The target is a GAF domain-containing protein from Deinococcus.

Target sequence: MSTAPRPENEYARLMALAQYGILDTVPEESFDRLVRLASHVLQTPAAYLNFVDGHRQWSKAAAGASPVETPLSESMCAWTITQDTPMVVEDTQQDPRFCDYPMVTGQPHIRMYAGAPLITPSGHRIGTLCVTDTQVHPLSDTDLQTLQDLAALVVTEA

Starting nanobody, numbered sequentially along the chain: QVQLQESGGGLVQAGGSLRLSCAASGSTSSIDVNGWYRQAPGKEREFVAGIFRDGSTKYADSVKGRFTISRDNDTVYLQMNSLKPEDTAVYYCAALVIGYRDGPYNIWYWGQGTQVTVSS

In silico complex, binder last:
């Protein structure tokens, strides 16, 4: 399986994440609300708010699915945080990075992923707000802008 | 921009071998993954094999142990051994530029395709 490269300045990124104190905290309605809005507005069956530390992807909130913890070797969000723009995977079965990931080959059989990085005021990408579908699901430019806007609100709330 | 040209397809008996070649030209340094895909009549195009910038490789389960992808400069090869009638398809060379530029989408470049026919 293809593992995402670590972002530049990974040590500083992890320190920025740690300063939020968000990892392994209990669910909070303010984040649950934002994730539900992402799922509703983008019309996807699932959405997640995930933070990416040095070892794992961890879900702070989820809509249409249970929160999960995923090793970095199986994390699409770990790829998303390598860039400042959203990452769209139009069909996971066609993408050589992801076509053998357990969430693609097995339950829940994800076919589409779109993730927007959570970018701190200092420029560190500490996680993602993402949506998934079990079917191919095109997103408009407006949909992607909405996902980015919600990701920015998550950072403000955190 | 990237241009891709396949060659090496043809008719072969089951159990035989073929070697496909894909010559890449243009902005080839931007390519993150070189790959082979195939499409049989009435089916979706499917991933066959890929080679990443760092030289690591990936294969579809249906071809593991029989097919080998390799790269020499801007030419990508697919060595296909122990061919089966089920391998009959048009084979496409592909180049993927990941995560890019002014948009969130991958950029895909495709060759014209080369027919591989495996008779029983």
């Amino acid at each position: 399986m293809s593992t995402a490269p670590r972002p530049e300045n990974e040590y500083a990124r992890l320190m920025a994440l740690a300063q939020y104190g968000i990892l392994d905290t209990v669910p909070e309605e303010s984040f649950d609300r934002l994730v539900r809005l992402a799922s509703h507005v983008l019309q996807t069956p699932a959405a997640y708010l995930n933070f990416v530390d040095g070892h794992r992807q961890w879900s702070k909130a989820a809509a249409g699915a249970s929160p999960v913890e995923t090793p970095l070797s199986e994390s699409m969000c770990a790829w998303t945080i390598t860039q400042d723009t959203p990452m769209v995977v139009e069909d996971t079965q066609q993408d050589p990075r992801f076509c053998d990931y357990p969430m693609v080959t097995g339950q829940p059989h994800i076919r589409m992923y779109a993730g927007a990085p959570l970018i701190t005021p200092s420029g560190h990408r500490i996680g993602t707000l993402c949506v998934t579908d079990t079917q191919v699901h095109p997103l408009s430019d407006t949909d992607l802008q909405t996902l980015q806007d919600l990701a920015a609100l998550v950072v403000t709330e955190a | 921009q990237v241009q891709l040209q396949e060659s090496g397809g043809g008719l072969v008996q089951a159990g035989g071998s073929l070697r496909l070649s894909c010559a890449a030209s243009g902005s080839t340094s931007s390519i993150d993954v070189n790959g082979w895909y195939r499409q049989a009549p009435g089916k979706e195009r499917e991933f066959v094999a890929g080679i990443f910038r760092d030289g690591s490789t990936k294969y579809a389960d249906s071809v593991k142990g029989r097919f080998t992808i390799s790269r020499d400069n801007d030419t990508v090869y697919l060595q296909m051994n122990s061919l089966k009638p089920e391998d009959t398809a048009v084979y496409y060379c592909a180049a993927l530029v990941i995560g890019y530029r002014d948009g969130p989408y991958n950029i895909w470049y495709w060759g014209q395709g080369t027919q591989v026919t495996v008779s029983s």

Every binding outcome here comes from assessing the interface of a predicted structure, so structures and outcomes alike are computed, not measured.

## Candidate 1

In the starting binder's CDR3, Ile98 touches target Arg97, Pro104 shares a backbone hydrogen bond with target Val88, Asn106 hydrogen-bonds to target Asp95 and Arg97, and Trp108 rests on target Pro96. What does Ile98→Leu + Pro104→Arg + Asn106→Val + Trp108→Glu do?

Predicted binding is greatly reduced, and the starting design remains the reference. No reliable pose emerges. Losing hydrogen-bonding groups and putting charges against nonpolar surfaces may both contribute.

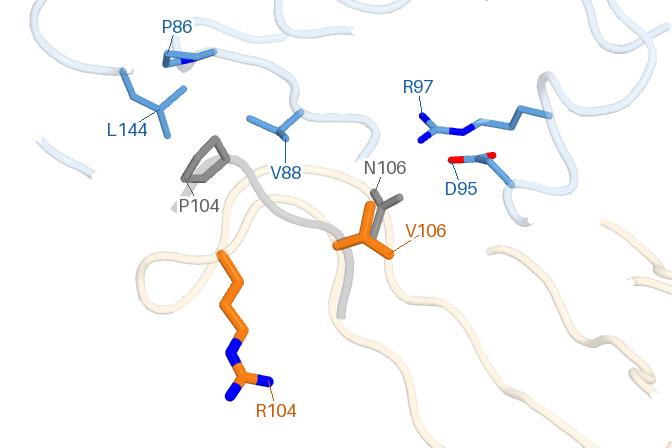
Pro104→Arg and Asn106→Val are overlaid on the reference pose near target Val88, Asp95 and Arg97, with old side chains gray, new ones orange and target residues blue. Dashes in these pictures mark polar contacts in a single prediction; a bond that most other predictions lack is treated as absent in the text.

## Candidate 2

Binder Val33, Phe52 and Leu96 surround target Pro96, while binder Tyr105 lies against target Val88, Glu90 and Leu144 and hydrogen-bonds to the Leu139 backbone. How does Val33→Asp + Phe52→His + Leu96→Asn + Tyr105→Phe fare?

The modelled interaction gets much weaker, with no dependable placement. Polar groups probably suit the target's proline ring poorly, though the missing tyrosine hydroxyl could also matter.

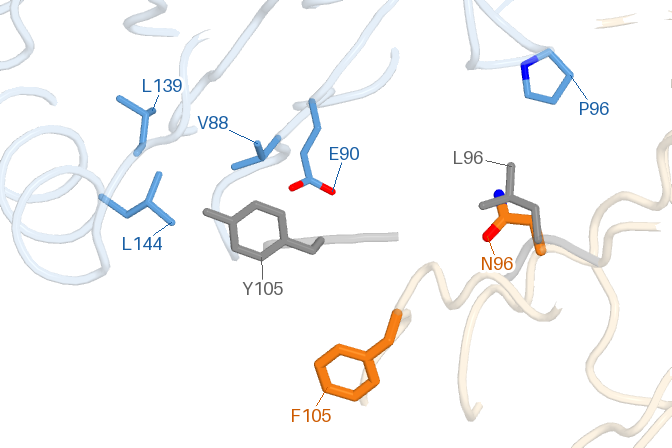
Tyr105→Phe and Leu96→Asn are overlaid on the reference pose near target Val88, Pro96 and Leu139.

## Candidate 3

What if Tyr105→Ile alone replaces the binder ring that meets target Val88, Glu90, Leu139 and Leu144?

This candidate is predicted to bind far more weakly and cannot be placed with confidence. Isoleucine is hydrophobic too, so the site likely needs tyrosine's reach, flat ring or hydroxyl.

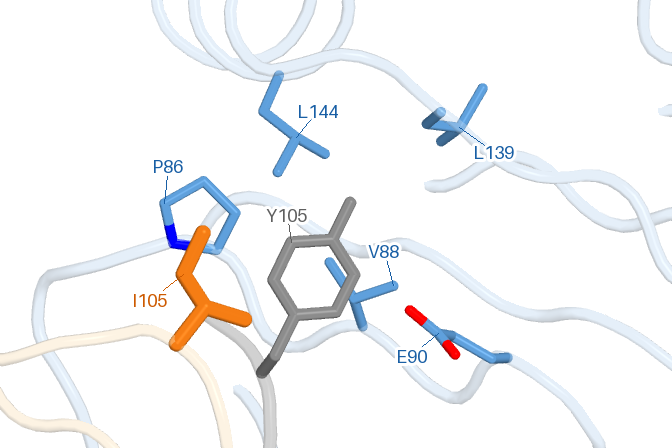
Tyr105→Ile is shown with target Val88, Glu90, Leu139 and Leu144.

## Candidate 4

Lys58, in the binder's CDR2, forms a salt bridge with target Asp100 and hydrogen-bonds to target Ser2 and the backbone of Pro96 and Arg97. What follows from Lys58→Ala?

The substitution is predicted to impair binding severely, leaving no trustworthy pose. A methyl group can supply none of those polar interactions, which suggests that the lysine is an anchor.

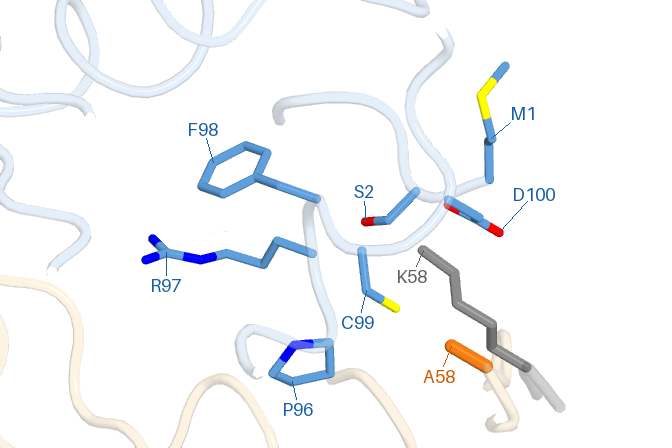
Lys58→Ala is shown with target Ser2, Pro96, Arg97 and Asp100.

## Candidate 5

Binder Phe52, in CDR2, contacts target Ser2, Pro96 and Arg97. In CDR3, Gly99 grazes target Gln83, while Tyr100 and Arg101 make no lasting contact. What comes of Phe52→Trp + Gly99→Asn + Tyr100→Lys + Arg101→Gly?

Predicted binding is improved, and this becomes the reference. Trp52 lies against target Arg97, Asn99 and Gly101 brush target Gln83 and Thr85, and Lys100 stays free. Binder Lys58 loses its packing against target Pro96, and binder Asn106 its bond to target Asp95. The larger ring or a better-seated loop may outweigh those losses, but no substitution can be credited individually.

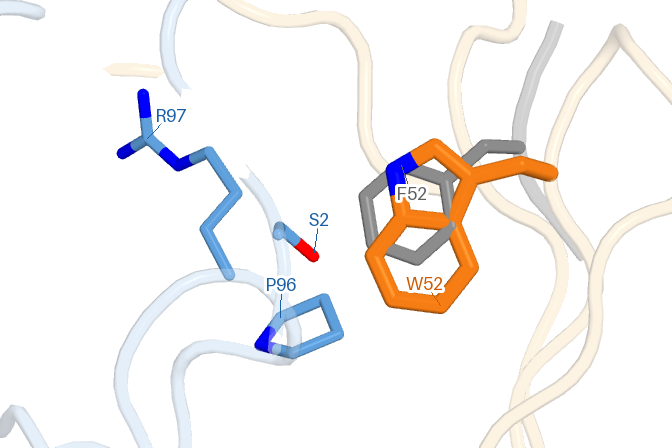
Phe52→Trp is shown with target Ser2, Pro96 and Arg97.

## Candidate 6

Binder Val33 touches target Pro96, Trp52 meets target Arg97, Tyr105 covers the patch around target Val88, and Asn106 skims target Asp95 and Arg97. How does Val33→Ile + Trp52→Phe + Tyr105→Ser + Asn106→Asp compare?

It is predicted to bind much more weakly. Ile33 and Phe52 both reach target Pro96 and Arg97, and Asp106 forms a salt bridge with that arginine. However, Ser105 has no steady partner, and binder Pro104 loses its backbone bond to target Val88. Removing the tyrosine is a plausible cause, given candidate 3.

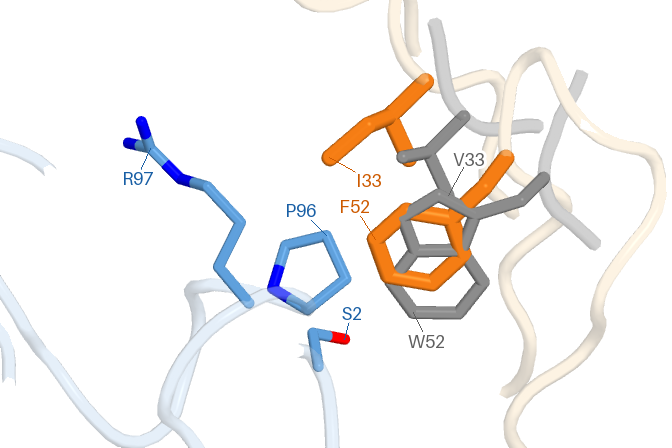
Trp52→Phe and Val33→Ile are shown with target Ser2, Pro96 and Arg97.

## Candidate 7

Binder Ile98 leans on target Arg97. What is the effect of Ile98→Phe?

The modelled interaction gets stronger, so Phe98 joins the reference. It still contacts Arg97, while binder Trp108 leaves target Pro96. An aromatic face may suit arginine's flat, charged group, although the contacts alone do not explain the gain.

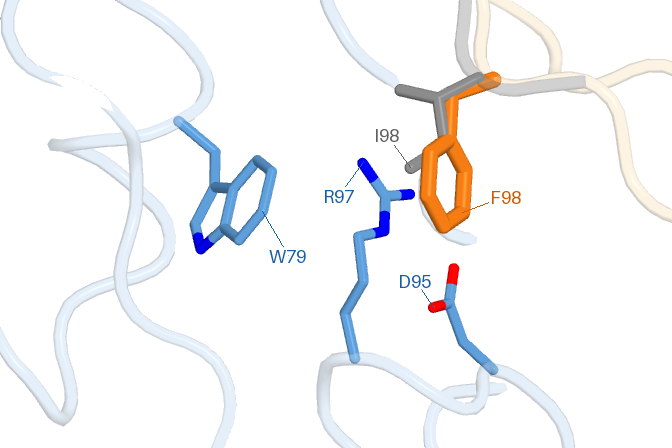
Ile98→Phe is shown with target Trp79, Asp95 and Arg97.

## Candidate 8

Leu96, early in the binder's CDR3, sits against target Pro96. Does exchanging isomers, Leu96→Ile, matter?

The candidate is predicted to bind more tightly and becomes the reference. Ile96 keeps the proline contact, binder Phe98 now shares it, and binder Asn106 gains a hydrogen bond to target Arg97. Branching nearer the backbone may help these neighbours settle.

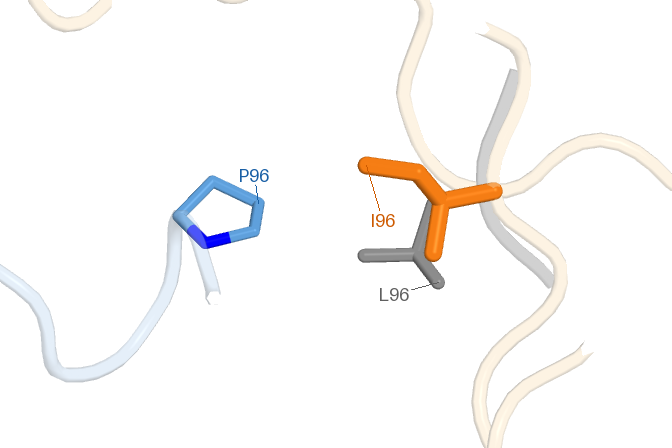
Leu96→Ile is shown with target Pro96.

## Candidate 9

Binder Phe98 now spans target Pro96 and Arg97. What happens on reverting it with Phe98→Ile?

Predicted binding is essentially unchanged, and the reference keeps Phe98. Ile98 retains only Arg97, and binder Ile96 loses its packing against target Pro96. The ring's earlier advantage seems to depend on its surroundings.

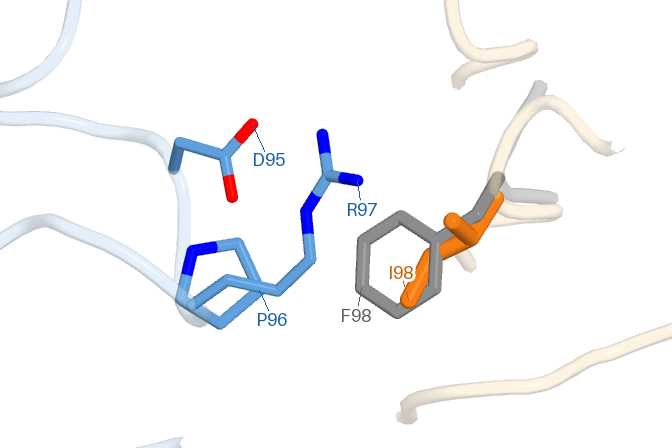
Phe98→Ile is shown with target Asp95, Pro96 and Arg97.

## Candidate 10

Binder Ile96 contacts target Pro96. What does shortening it through Ile96→Val do?

The modelled interaction stays about as strong, and Ile96 is retained. Valine only grazes the proline, but binder Trp108 returns to it, perhaps compensating.

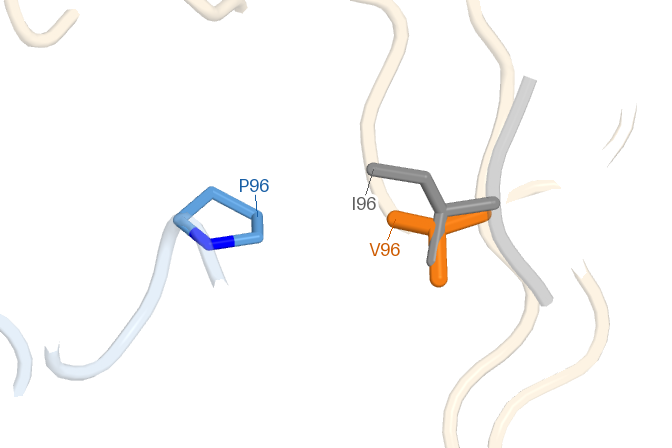
Ile96→Val is shown with target Pro96.

## Candidate 11

And what does enlarging the same side chain beside target Pro96, through Ile96→Phe, do?

Predicted binding is sharply reduced. Phe96 still touches the proline, but hydrogen bonds disappear from binder Gly101 to target Thr85 and from binder Asn106 to target Asp95 and Arg97. The bulky ring probably displaces CDR3, where the smaller leucine, isoleucine and valine fit.

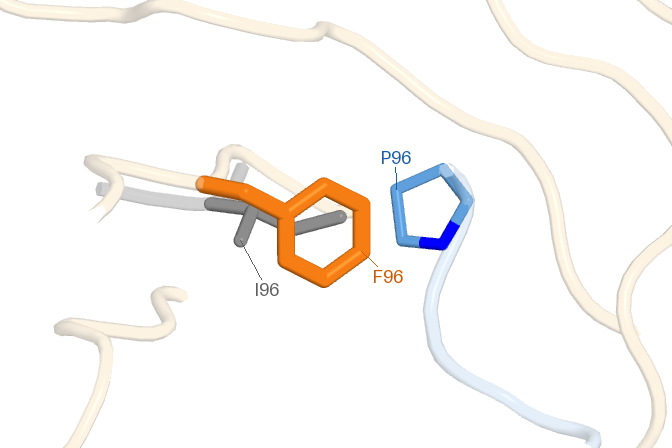
Ile96→Phe is shown with target Pro96.

## Candidate 12

In the reference, Trp52 now rests on target Pro96, Lys58 pairs with target Asp100, Asn99 hydrogen-bonds to target Gln83, and Asn106 to target Asp95 and Arg97. How does Trp52→Ile + Lys58→Tyr + Asn99→Gln + Asn106→Gln fare?

The set is predicted to impair binding greatly, and no convincing pose results. Losing the lysine could suffice, as in candidate 4, though longer amides may also misplace their hydrogen bonds.

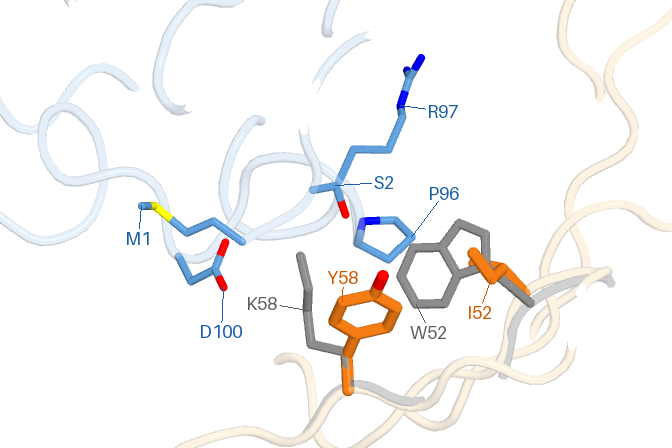
Lys58→Tyr and Trp52→Ile are overlaid on the reference pose near target Ser2, Pro96 and Asp100.

## Candidate 13

Binder Asn106 bridges target Asp95 and Arg97 with hydrogen bonds. What follows from Asn106→Thr alone?

Predicted binding is about the same, so the reference stands. Thr106 only brushes target Val88, Asp95 and Arg97. Binder Gly101 loses its bond to target Thr85, while binder Pro104 gains contact with target Pro86. The asparagine's bonds appear dispensable when another small polar residue takes its place.

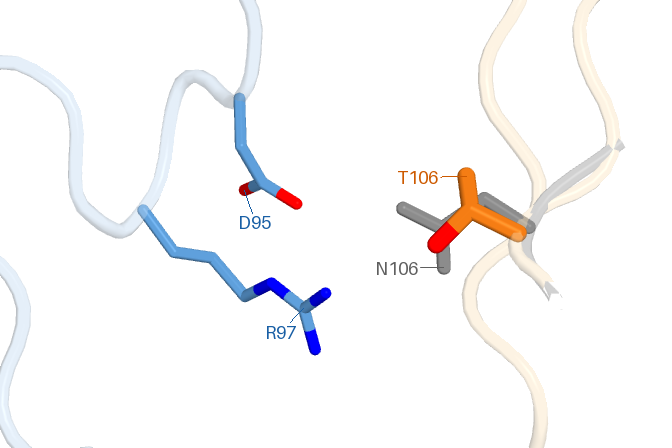
Asn106→Thr is shown with target Asp95 and Arg97.

## Candidate 14

Binder Trp52, Ile96 and Phe98 enclose target Pro96, and binder Lys58 holds target Asp100. What comes of Trp52→Ser + Lys58→Trp + Ile96→Phe + Phe98→Gln?

The modelled interaction gets far weaker, without a reliable pose. Removing Lys58 and introducing Phe96 are each costly alone, and losing two aromatic rings may add to the damage.

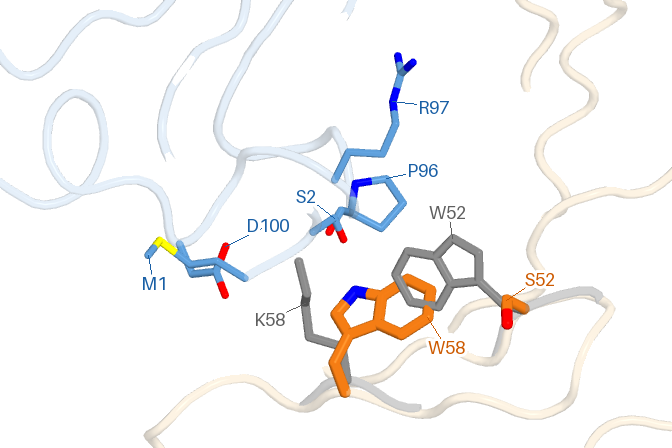
Lys58→Trp and Trp52→Ser are overlaid on the reference pose near target Pro96, Arg97 and Asp100.

## Candidate 15

Gly103, in the binder's CDR3, lightly touches target Gln83, Thr85 and Pro86. What is the effect of Gly103→Pro?

This candidate is predicted to bind more weakly. Pro103 finds target Asp141 and Leu144, but the backbone bonds from binder Gly101 to target Thr85 and binder Pro104 to target Val88 are lost. Proline's rigidity likely disfavours the loop shape they require.

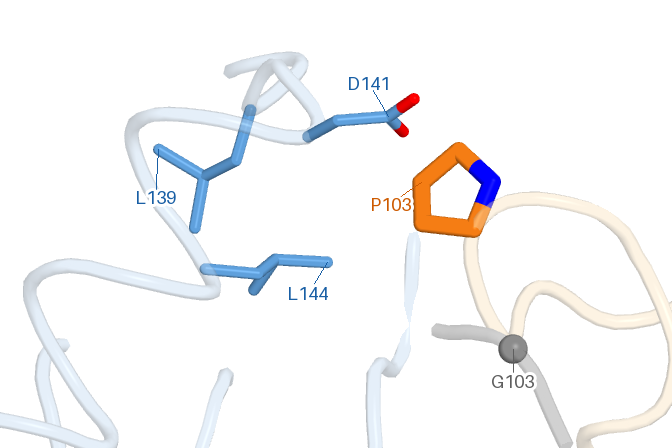
Gly103→Pro is shown near target Leu139, Asp141 and Leu144, with the reference binder overlaid on the new pose.

## Candidate 16

Binder Phe98 covers target Pro96 and Arg97. How does a larger ring, Phe98→Trp, compare?

Predicted binding is reduced. Trp98 keeps both partners, but binder Val33 and Lys58 lose packing against target Pro96 and Asp100 respectively, and binder Asn106 loses its bond to target Asp95. The extra bulk may push its neighbours aside.

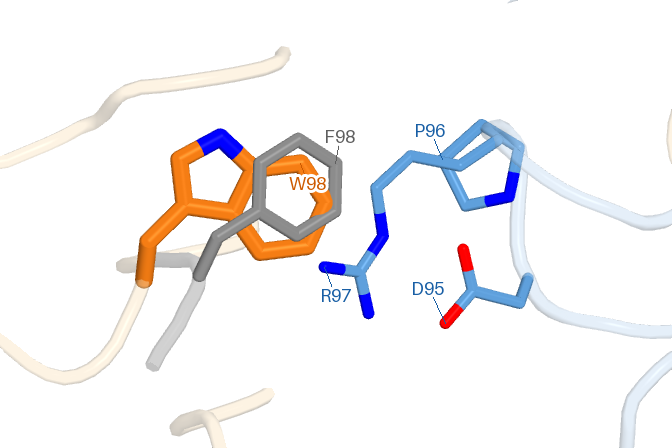
Phe98→Trp is shown with target Asp95, Pro96 and Arg97.

## Candidate 17

Binder Phe98 contacts target Pro96 and Arg97, the binder backbone at Gly101 and Pro104 bonds to target Thr85 and Val88, and binder Asp102 is free. What does Phe98→Tyr + Gly101→Val + Asp102→Asn + Pro104→Tyr do?

The combination is predicted to impair binding heavily. Tyr98 adds a hydrogen bond to target Asp95, but Val101, Asn102 and Tyr104 have no steady contacts, and binder Tyr105 loses target Val88, Glu90 and Leu139. Replacing glycine and proline probably reshapes the loop.

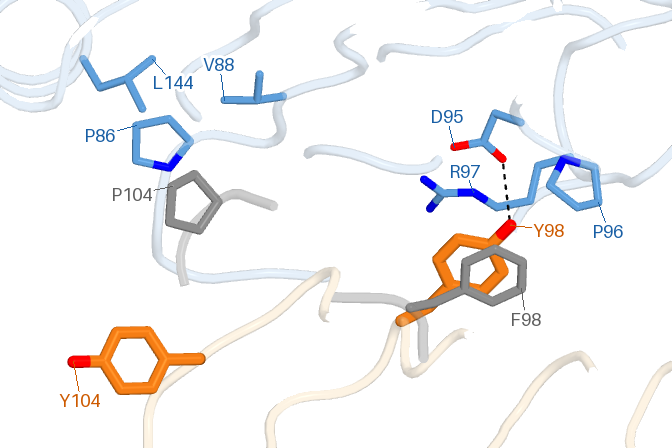
Phe98→Tyr and Pro104→Tyr are shown with target Val88, Asp95, Arg97 and Leu144.

## What the predictions favor

The best design is candidate 8, predicted to bind far more tightly than the start. It carries Phe52→Trp + Leu96→Ile + Ile98→Phe + Gly99→Asn + Tyr100→Lys + Arg101→Gly.

Final sequence: QVQLQESGGGLVQAGGSLRLSCAASGSTSSIDVNGWYRQAPGKEREFVAGIWRDGSTKYADSVKGRFTISRDNDTVYLQMNSLKPEDTAVYYCAAIVFNKGDGPYNIWYWGQGTQVTVSS

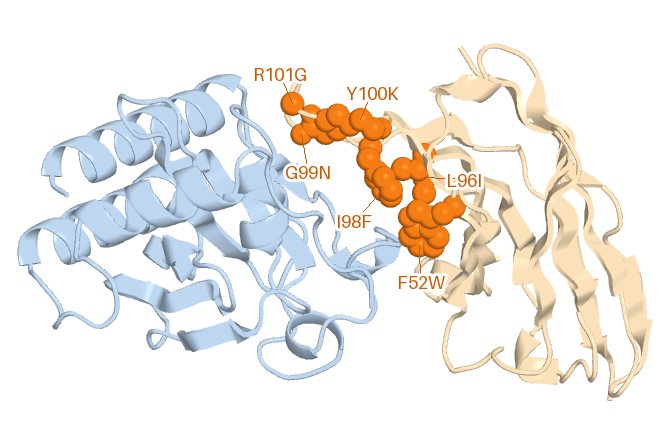
The final complex is shown with the target pale blue, the binder pale orange and side chains that differ from the start as orange spheres.

The predictions favor a hydrophobic cup around target Pro96, formed by binder Val33, Phe47, Trp52, Ile96 and Phe98. Binder position 96 does best with isoleucine or valine, and position 98 accepts phenylalanine or, alongside Ile96, isoleucine. Framework Tyr37 and Arg45 hydrogen-bond to target Gln94, though their importance is untested.

Two binder residues appear to anchor the interface: Lys58, offering a long, positive side chain to target Asp100 and the nearby backbone, and Tyr105, offering a ring to target Val88 and Leu144 and a hydrogen bond to Leu139. The predictions also favor keeping binder Gly101, Gly103 and Pro104, in the loop whose backbone bonds to target Thr85 and Val88, with a small polar residue at 106.

They disfavor replacing either anchor, crowding the cup with phenylalanine at 96 or tryptophan at 98, and stiffening position 103 with proline.